# Editing a minibinder against a Streptomyces YwqK family antitoxin

The target was a YwqK family antitoxin from a Streptomyces toxin-antitoxin system, possibly a single domain of it. All structures and binding effects here came from computation, not measurement.

Target sequence: MDVLLPERPGQGAKGSYRSDQLDGEWTWYPESDGLLQQGAFADGAQHRTWRRWHATGNLLDEGTYAMGKKTGEWVTYGTEGKEQTRKNHR

Starting binder, 91 residues: QRLRQARRYARNIIRAARELNRDVDARTSERDDVVRIRLFYKDDPRPERQLVIELSADGEVEMRHRRNPALYEDFNEGAHGPGGLLARAAQ

Predicted complex (target, then binder):
């Protein structure tokens, strides 16, 4: 029954929900100018590793969330994959 | 019973969508343990311009659009924080 999915392709999002909240791994697929983004929710809040990618396919940034707030090292990269910034969130 | 969670979340999604944009309407349908929500501008209900959200009885979500990036942007994370409409509906 998954044939409902192949309406002419746009981009969108996929993931899970539980108890009326986003839960588990989520992927947001880009619009024309949007970015691929992936990460997890727990109890409706972002948690663990989150990533975004440039349209080139190279990583744009990466870091972690705890209870919906950035924590630890967050790193950004240029479109060619070179580290540009690094910030520690405490 | 099997769709109780999906139906509740669908109602919350529709409520949140209308709160975020008064020019949007919604229709729902159900088939094979899936609740399907179609969101569209009231003045442009063409099926190919709608945002489609499918909620399965087992807790999966898929959201997609075809030719209406403005409608998708109205409800996506960029305007409304992580998870966009779907996260706001959980409130």
């Amino acid at each position: 029954m998954d044939v409902l999915l192949p309406e002419r392709p746009g981009q969108g999002a996929k993931g899970s929900y539980r108890s009326d909240q986003l839960d588990g791994e989520w992927t947001w697929y880009p619009e024309s100018d949007g970015l691929l983004q992936q990460g997890a929710f727990a109890d409706g809040a972002q948690h663990r590793t989150w990533r975004r990618w440039h349209a080139t396919g190279n990583l744009l940034d990466e870091g972690t969330y705890a209870m919906g707030k950035k924590t630890g090292e967050w790193v950004t990269y240029g479109t060619e994959g070179k580290e540009q910034t690094r910030k520690n969130h405490r | 019973q099997r769709l109780r969670q999906a139906r509740r979340y669908a109602r919350n999604i529709i409520r949140a969508a209308r709160e975020l944009n008064r020019d949007v309407d919604a229709r729902t349908s159900e088939r094979d343990d899936v609740v399907r929500i179609r969101l569209f501008y009231k003045d442009d209900p063409r099926p190919e311009r709608q945002l489609v959200i499918e909620l399965s009885a087992d807790g999966e979500v898929e959201m997609r659009h075809r030719r209406n990036p403005a409608l998708y942007e109205d409800f996506n994370e960029g305007a409304h924080g992580p998870g966009g409409l779907l996260a706001r509906a959980a409130q």

The binder's strand 4 paired through its backbone with the target's Gly10 to Tyr17 stretch. Helix 1 lay against target Tyr17 and Asp20, and helix 2 against Gln21, Leu22 and Trp26. The long loop after strand 4 reached target Gly12, Glu31, Gln37 and Gln46. Each variant was compared with the reference, the best design up to then.

## Helix 1 and the long loop

In Y9F+Y72F+H80Y, the outgoing Tyr9 had rested on target Tyr17 and Asp20, Tyr72 had hydrogen-bonded to Gly12 and touched Glu31, and His80 had no steady partner. The predicted verdict was beneficial, and this became the reference. Phe9 kept both neighbours, suggesting that the ring sufficed without its hydroxyl. Neither Phe72 nor Tyr80 engaged the target steadily, so the contacts did not explain the gain.

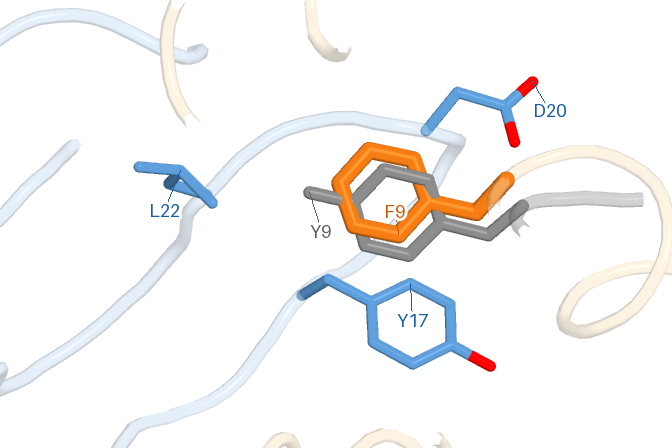
Y9F near target Tyr17, Asp20 and Leu22, with the old side chain gray, the new one orange and target residues blue. Each close-up shows one of several predicted models, with close polar atoms joined by dashes; the description keeps to bonds found in a majority of the models.

## The pairing strand

G59W+H65G altered both ends of strand 4, where Gly59 paired with target Tyr17 and His65 hydrogen-bonded to Gly12 and Glu31. The resulting binder was predicted to grip far less firmly. Trp59 kept the pairing and leaned on Tyr17 and Arg18, while Gly65 only grazed Gln11. A bulky ring may have strained a site suited to glycine, and the new glycine may have loosened the strand.

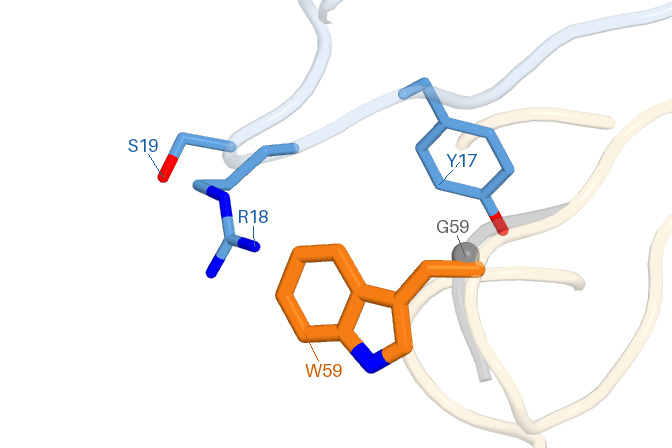
G59W beside target Tyr17, Arg18 and Ser19.

The binder was changed by E60R+P69M, replacing a glutamate hydrogen-bonded to target Ser16 and a proline that brushed Glu31. The modelled outcome was essentially no change. Arg60 lost the bond and Met69 had no lasting contact, so the Ser16 bond seemed dispensable.

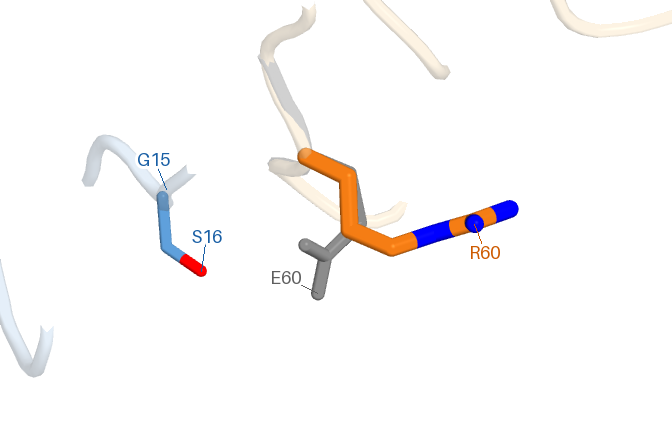
E60R beside target Gly15 and Ser16.

Next came S56R+V61I+H65P+N76M. Ser56 had a backbone hydrogen bond to target Tyr17, Val61 paired with Gly15 and lay against Tyr17 and Trp26, His65 bonded to Gly12 and Glu31, and Asn76 was unengaged. The computed verdict was inconsequential. Arg56 and Ile61 preserved their backbone bonds, and Ile61 still covered both target rings. Pro65 touched only Gln11, hinting that the histidine's bonds were not essential.

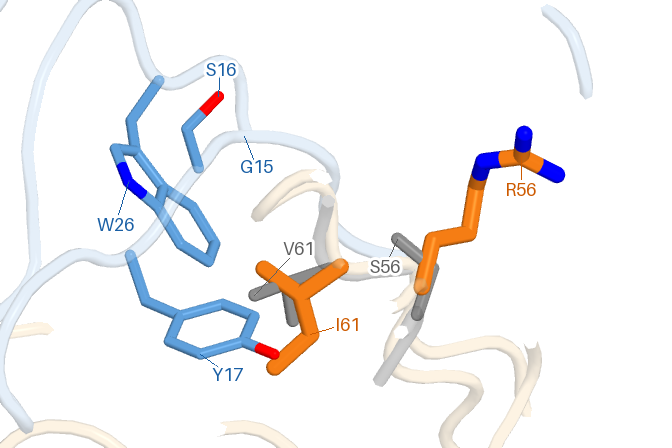
V61I and S56R with target Gly15, Ser16, Tyr17 and Trp26.

## The helices and their flanks

F9Y+L86E+A90P edited both helices. Phe9 had sat against target Tyr17 and Asp20, Leu86 against Trp26 and Trp28, and Ala90 against Gln21. The variant was expected to hold the target less firmly. The pose shifted, and although Tyr9 added contact with Gln21, positions 86 and 90 left their partners. A carboxylate probably made a poor cover for tryptophans, and proline may have disturbed helix 2.

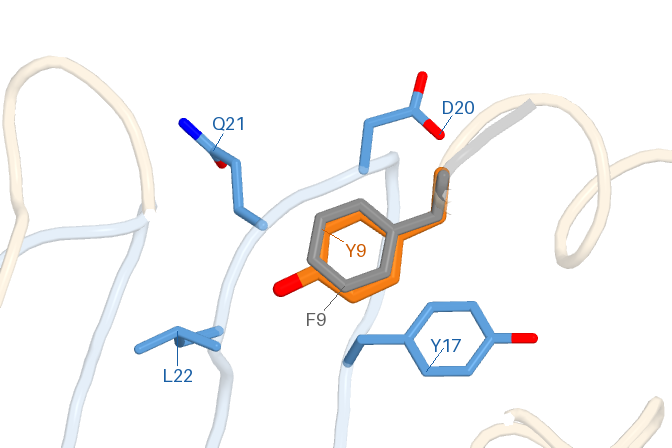
F9Y with target Tyr17, Asp20, Gln21 and Leu22.

With L55F+M63K+R64H+G81A, the changes fell on Leu55, which lay against target Tyr17, and Met63, which paired with Ala13. Arg64 had skimmed Gln11 and Gly12, and Gly81 had skimmed Gln37. The prediction was a steep decline. No reliable pose emerged, leaving the cause uncertain. Extra bulk near Tyr17 or a charge at position 63 could have upset the strand pairing.

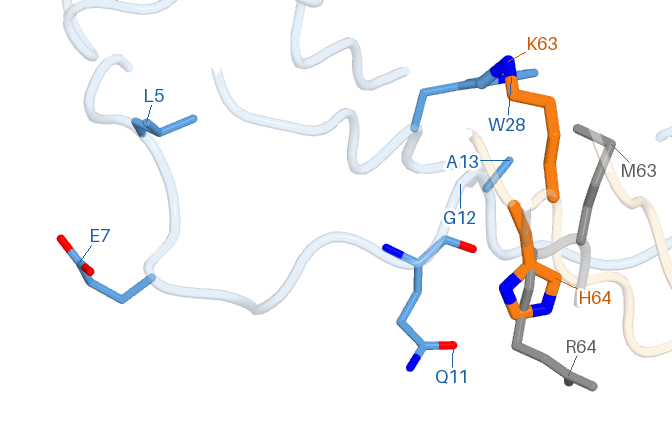
M63K and R64H near target Gln11, Gly12, Ala13 and Trp28.

Q5K+R8K+E73M+P82T was scored next. Gln5 had lain on target Tyr17 and bonded to the Ser19 backbone, Arg8 formed a salt bridge with Asp20, Glu73 was free, and Pro82 touched Gln46. The predicted effect was strongly detrimental. Lys8 kept the salt bridge, but Lys5 hardly reached Tyr17, Thr82 lost Gln46, and binder Ser56 lost its Tyr17 bond. Those losses seemed the likelier cause.

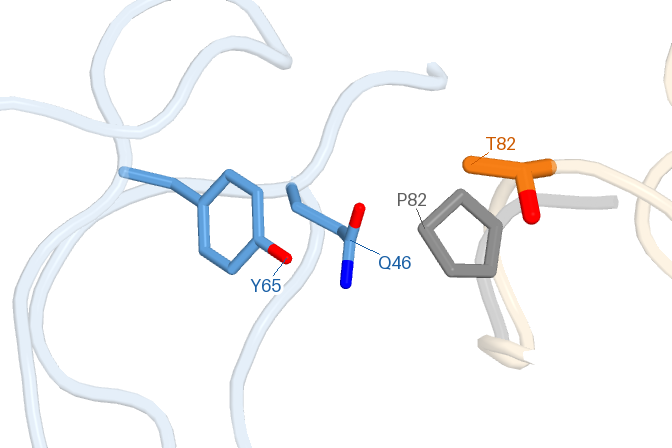
P82T near target Gln46 and Tyr65.

## Around target Tyr17

F9E+S56V+E77L+Y80R replaced two neighbours of target Tyr17, the packed Phe9 and the backbone-bonded Ser56, plus two loop residues without steady partners. It yielded a binder with a much weaker predicted grip. It could not be placed with confidence. Glu9 would have removed a ring from Tyr17 and put a negative charge near target Asp20, a plausible but unisolated cause.

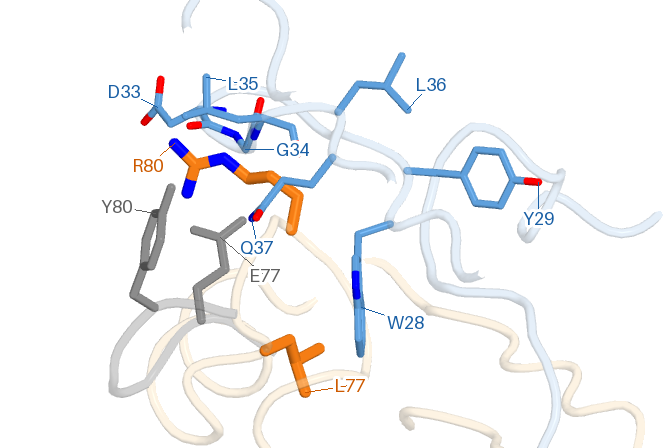
Y80R and E77L, laid onto the earlier design's pose, near target Trp28, Tyr29, Leu36 and Gln37.

Another change was Q5Y+G59L+E60Y+E77R. Gln5 and Gly59 had both contacted target Tyr17, Glu60 had bonded to Ser16, and Glu77 had no steady contact. Modelled binding fell sharply, with no trustworthy pose. The Ser16 bond had already been lost harmlessly, so crowding around Tyr17 by Tyr5 or Leu59 was a more natural guess.

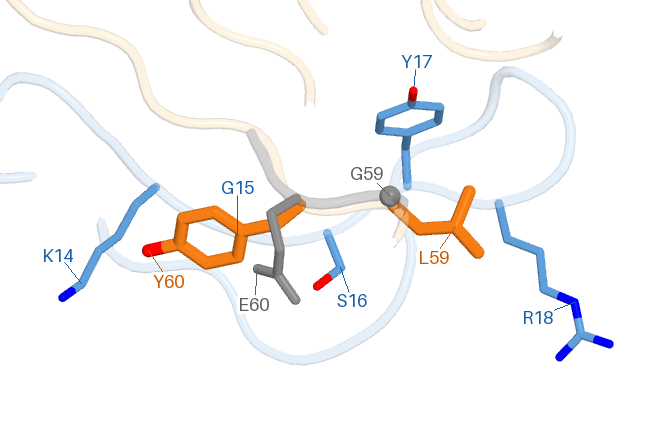
G59L and E60Y along target Lys14 to Arg18.

## Helix 2 and the strand ends

In R38K+A87K+A89S, Arg38 had no steady target contact, while Ala87 and Ala89 only brushed target Leu22 and Asp20, respectively. The predicted verdict was neutral. Lys87 reached Leu22 and Phe41 and hydrogen-bonded to the Gly44 backbone. These additions brought no net gain, perhaps because fixing a flexible lysine in place cost about what it earned.

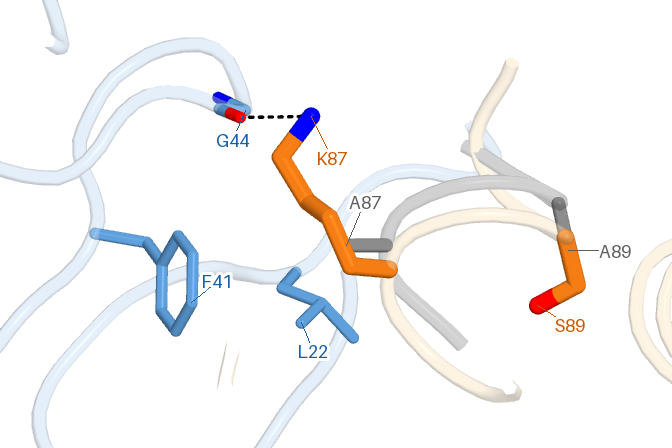
A87K and A89S near target Leu22, Phe41 and Gly44.

S56T+G59P+N76G changed Ser56 and Gly59, both held to target Tyr17 by backbone bonds, and the unengaged Asn76. The binder was computed to grip far more weakly. Its placement was unresolved. Proline lacks an amide hydrogen and restricts the backbone, so it may have spoiled the turn into strand 4 or the pairing itself.

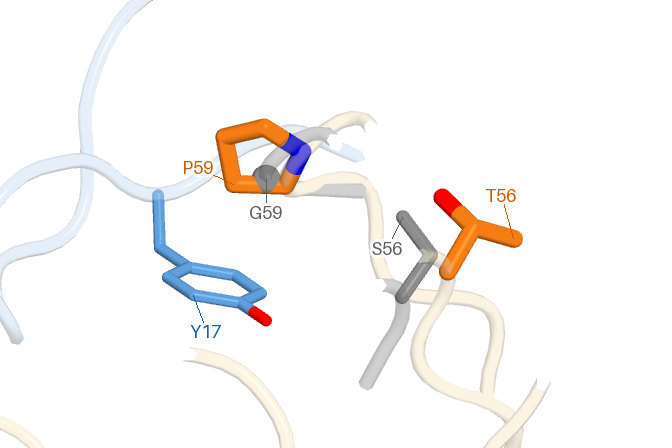
G59P and S56T beside target Tyr17.

V61M+H65D changed Val61, which lay against target Ser16, Tyr17 and Trp26, and His65, which contacted Gln11, Gly12 and Glu31. The predicted outcome was an improvement, and the variant became the reference. In a shifted pose, Met61 retained the Gly15 pairing and both rings, and Asp65 paired with the Gln11 backbone. Binder Glu62 gained a bond to target Tyr29, and Tyr80 met Gln37. Flexible methionine and the added pairing may have seated the strand better, though neither edit was tested alone.

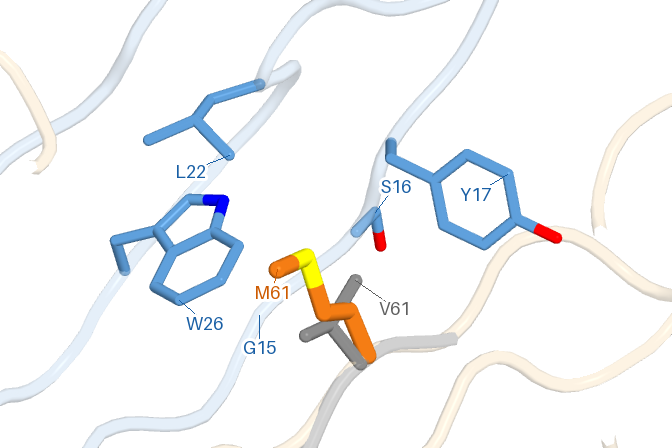
V61M with target Gly15, Ser16, Tyr17, Leu22 and Trp26.

## The loop over target Trp28 and neighbouring sites

N12L+D74N+N76S+Y80L followed. Asn12 had grazed target Asp20 and Asp74 was free; in the current pose, Asn76 bonded to Trp28 and Tyr80 lay across Trp28, Gln37 and Gln46. The computed verdict was beneficial, and these edits were carried into the reference. Leu12 settled against Asp20, Ser76 met Trp28 and Leu36 and made a backbone bond to Gln37, and Leu80 made one to Trp28. Binder Pro82 now lay on Trp28, Gln37 and Gln46, suggesting that smaller loop residues had made room for it.

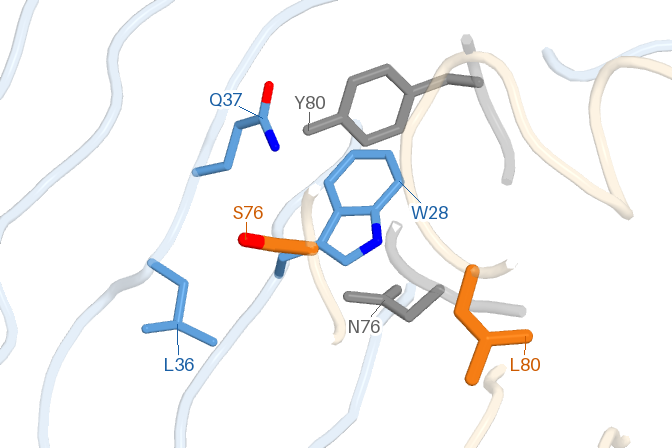
Y80L and N76S with target Trp28, Leu36 and Gln37, the old binder laid onto the new pose.

P47S+G59A+R64N+R67L edited the free Pro47 and Arg67, Gly59 opposite target Tyr17, and Arg64, which lightly touched Pro9, Gln11, Gly12 and Tyr29. This binder was predicted to hold far less firmly. Ala59 kept the pairing, but the pose shifted, Glu62 lost target Tyr29, and Pro82 left Trp28 and Gln37. Even a methyl group may have been too much at position 59, although the other edits could have contributed.

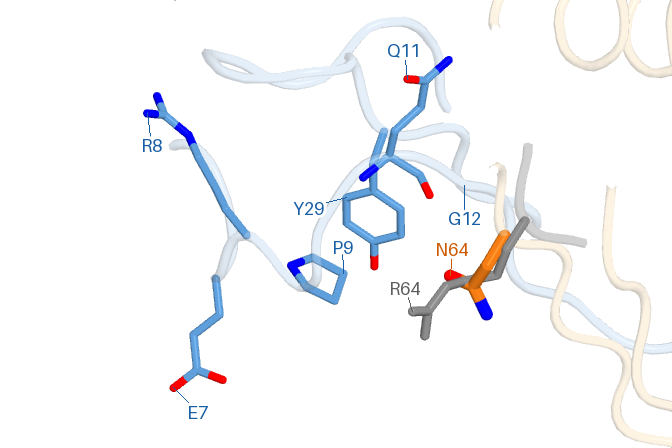
R64N near target Pro9, Gln11, Gly12 and Tyr29.

Helix 1 received Q5L+A6M, where Gln5 had rested on target Tyr17 and Ala6 had just reached it. The modelled result was a decline. Leu5 came off Tyr17, Met6 added no firm contact, and binder Phe9 and Pro82 lost target Leu22 and Trp28, respectively. Greater hydrophobicity apparently did not make up for a poorer fit.

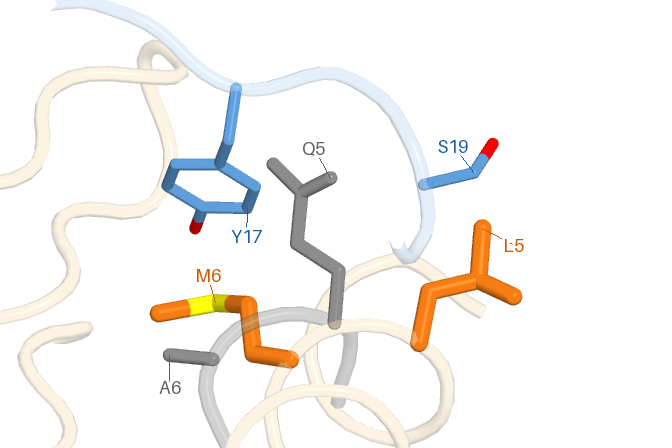
Q5L and A6M near target Tyr17 and Ser19.

Q5E+R67K+S76G+L80Y replaced Gln5 on target Tyr17, the free Arg67, Ser76 against Trp28, Leu36 and Gln37, and Leu80, backbone-bonded to Trp28. The predicted verdict was detrimental. Glu5 and Gly76 kept only faint contacts. Tyr80 lay on Trp28 and Phe41, but Pro82 lost Trp28, Gln37 and Trp50, as though the larger ring had displaced it.

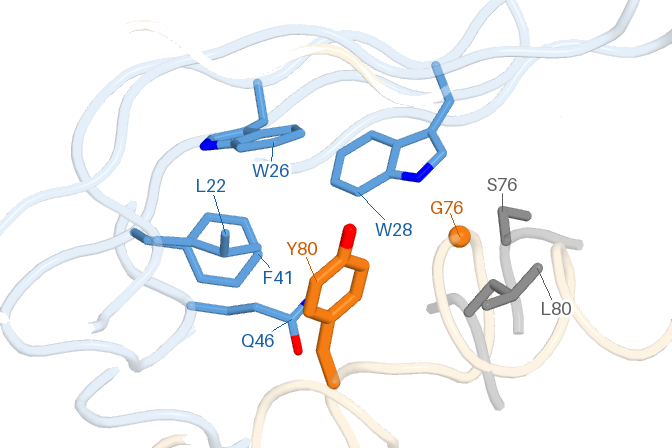
L80Y and S76G near target Trp26, Trp28, Phe41 and Gln46, the old binder laid onto the new pose.

## What the target wants from a binder

The best design carried Y9F+N12L+V61M+H65D+Y72F+D74N+N76S+H80L. It was predicted to bind far better than the start, with a confidently modelled interface.

Final binder: QRLRQARRFARLIIRAARELNRDVDARTSERDDVVRIRLFYKDDPRPERQLVIELSADGEMEMRDRRNPALFENFSEGALGPGGLLARAAQ

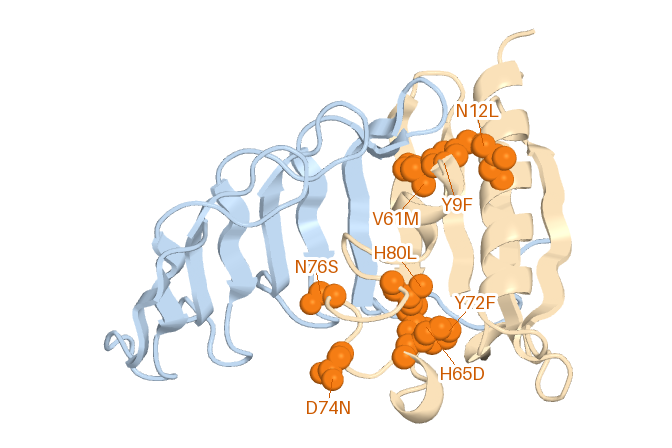
The final complex, with the target pale blue, the binder pale orange and side chains that differ from the start as orange spheres.

The predictions favored a continuous strand pairing, with binder positions 59, 61, 63 and 65 bonded to the backbones of target Tyr17, Gly15, Ala13 and Gln11. They favored glycine at 59 and a hydrophobic side chain at 61 covering target Tyr17 and Trp26, with methionine at 61 and aspartate at 65 the best combination tried.

Around target Tyr17 and Asp20, the preferred binder residues were Gln5, a ring at 9, leucines at 12 and 55, and a positive charge at 8. Over target Trp28, the models favored a close-fitting loop of Phe75, Ser76, Leu80 and Pro82, with Glu77 forming a salt bridge to target Arg52. Binder Leu86 supplied a nonpolar cover for target Leu22 and Trp26.

Every variant that replaced Gly59 or Gln5 was predicted to bind worse, as were those placing glutamate at 9 or 86, lysine at 63, or glycine at 76. Because edits always came in groups, these were associations rather than isolated effects. Overall, the predictions favored preserving backbone pairing and a snug fit around the target's aromatic rings over adding bulk or peripheral contacts.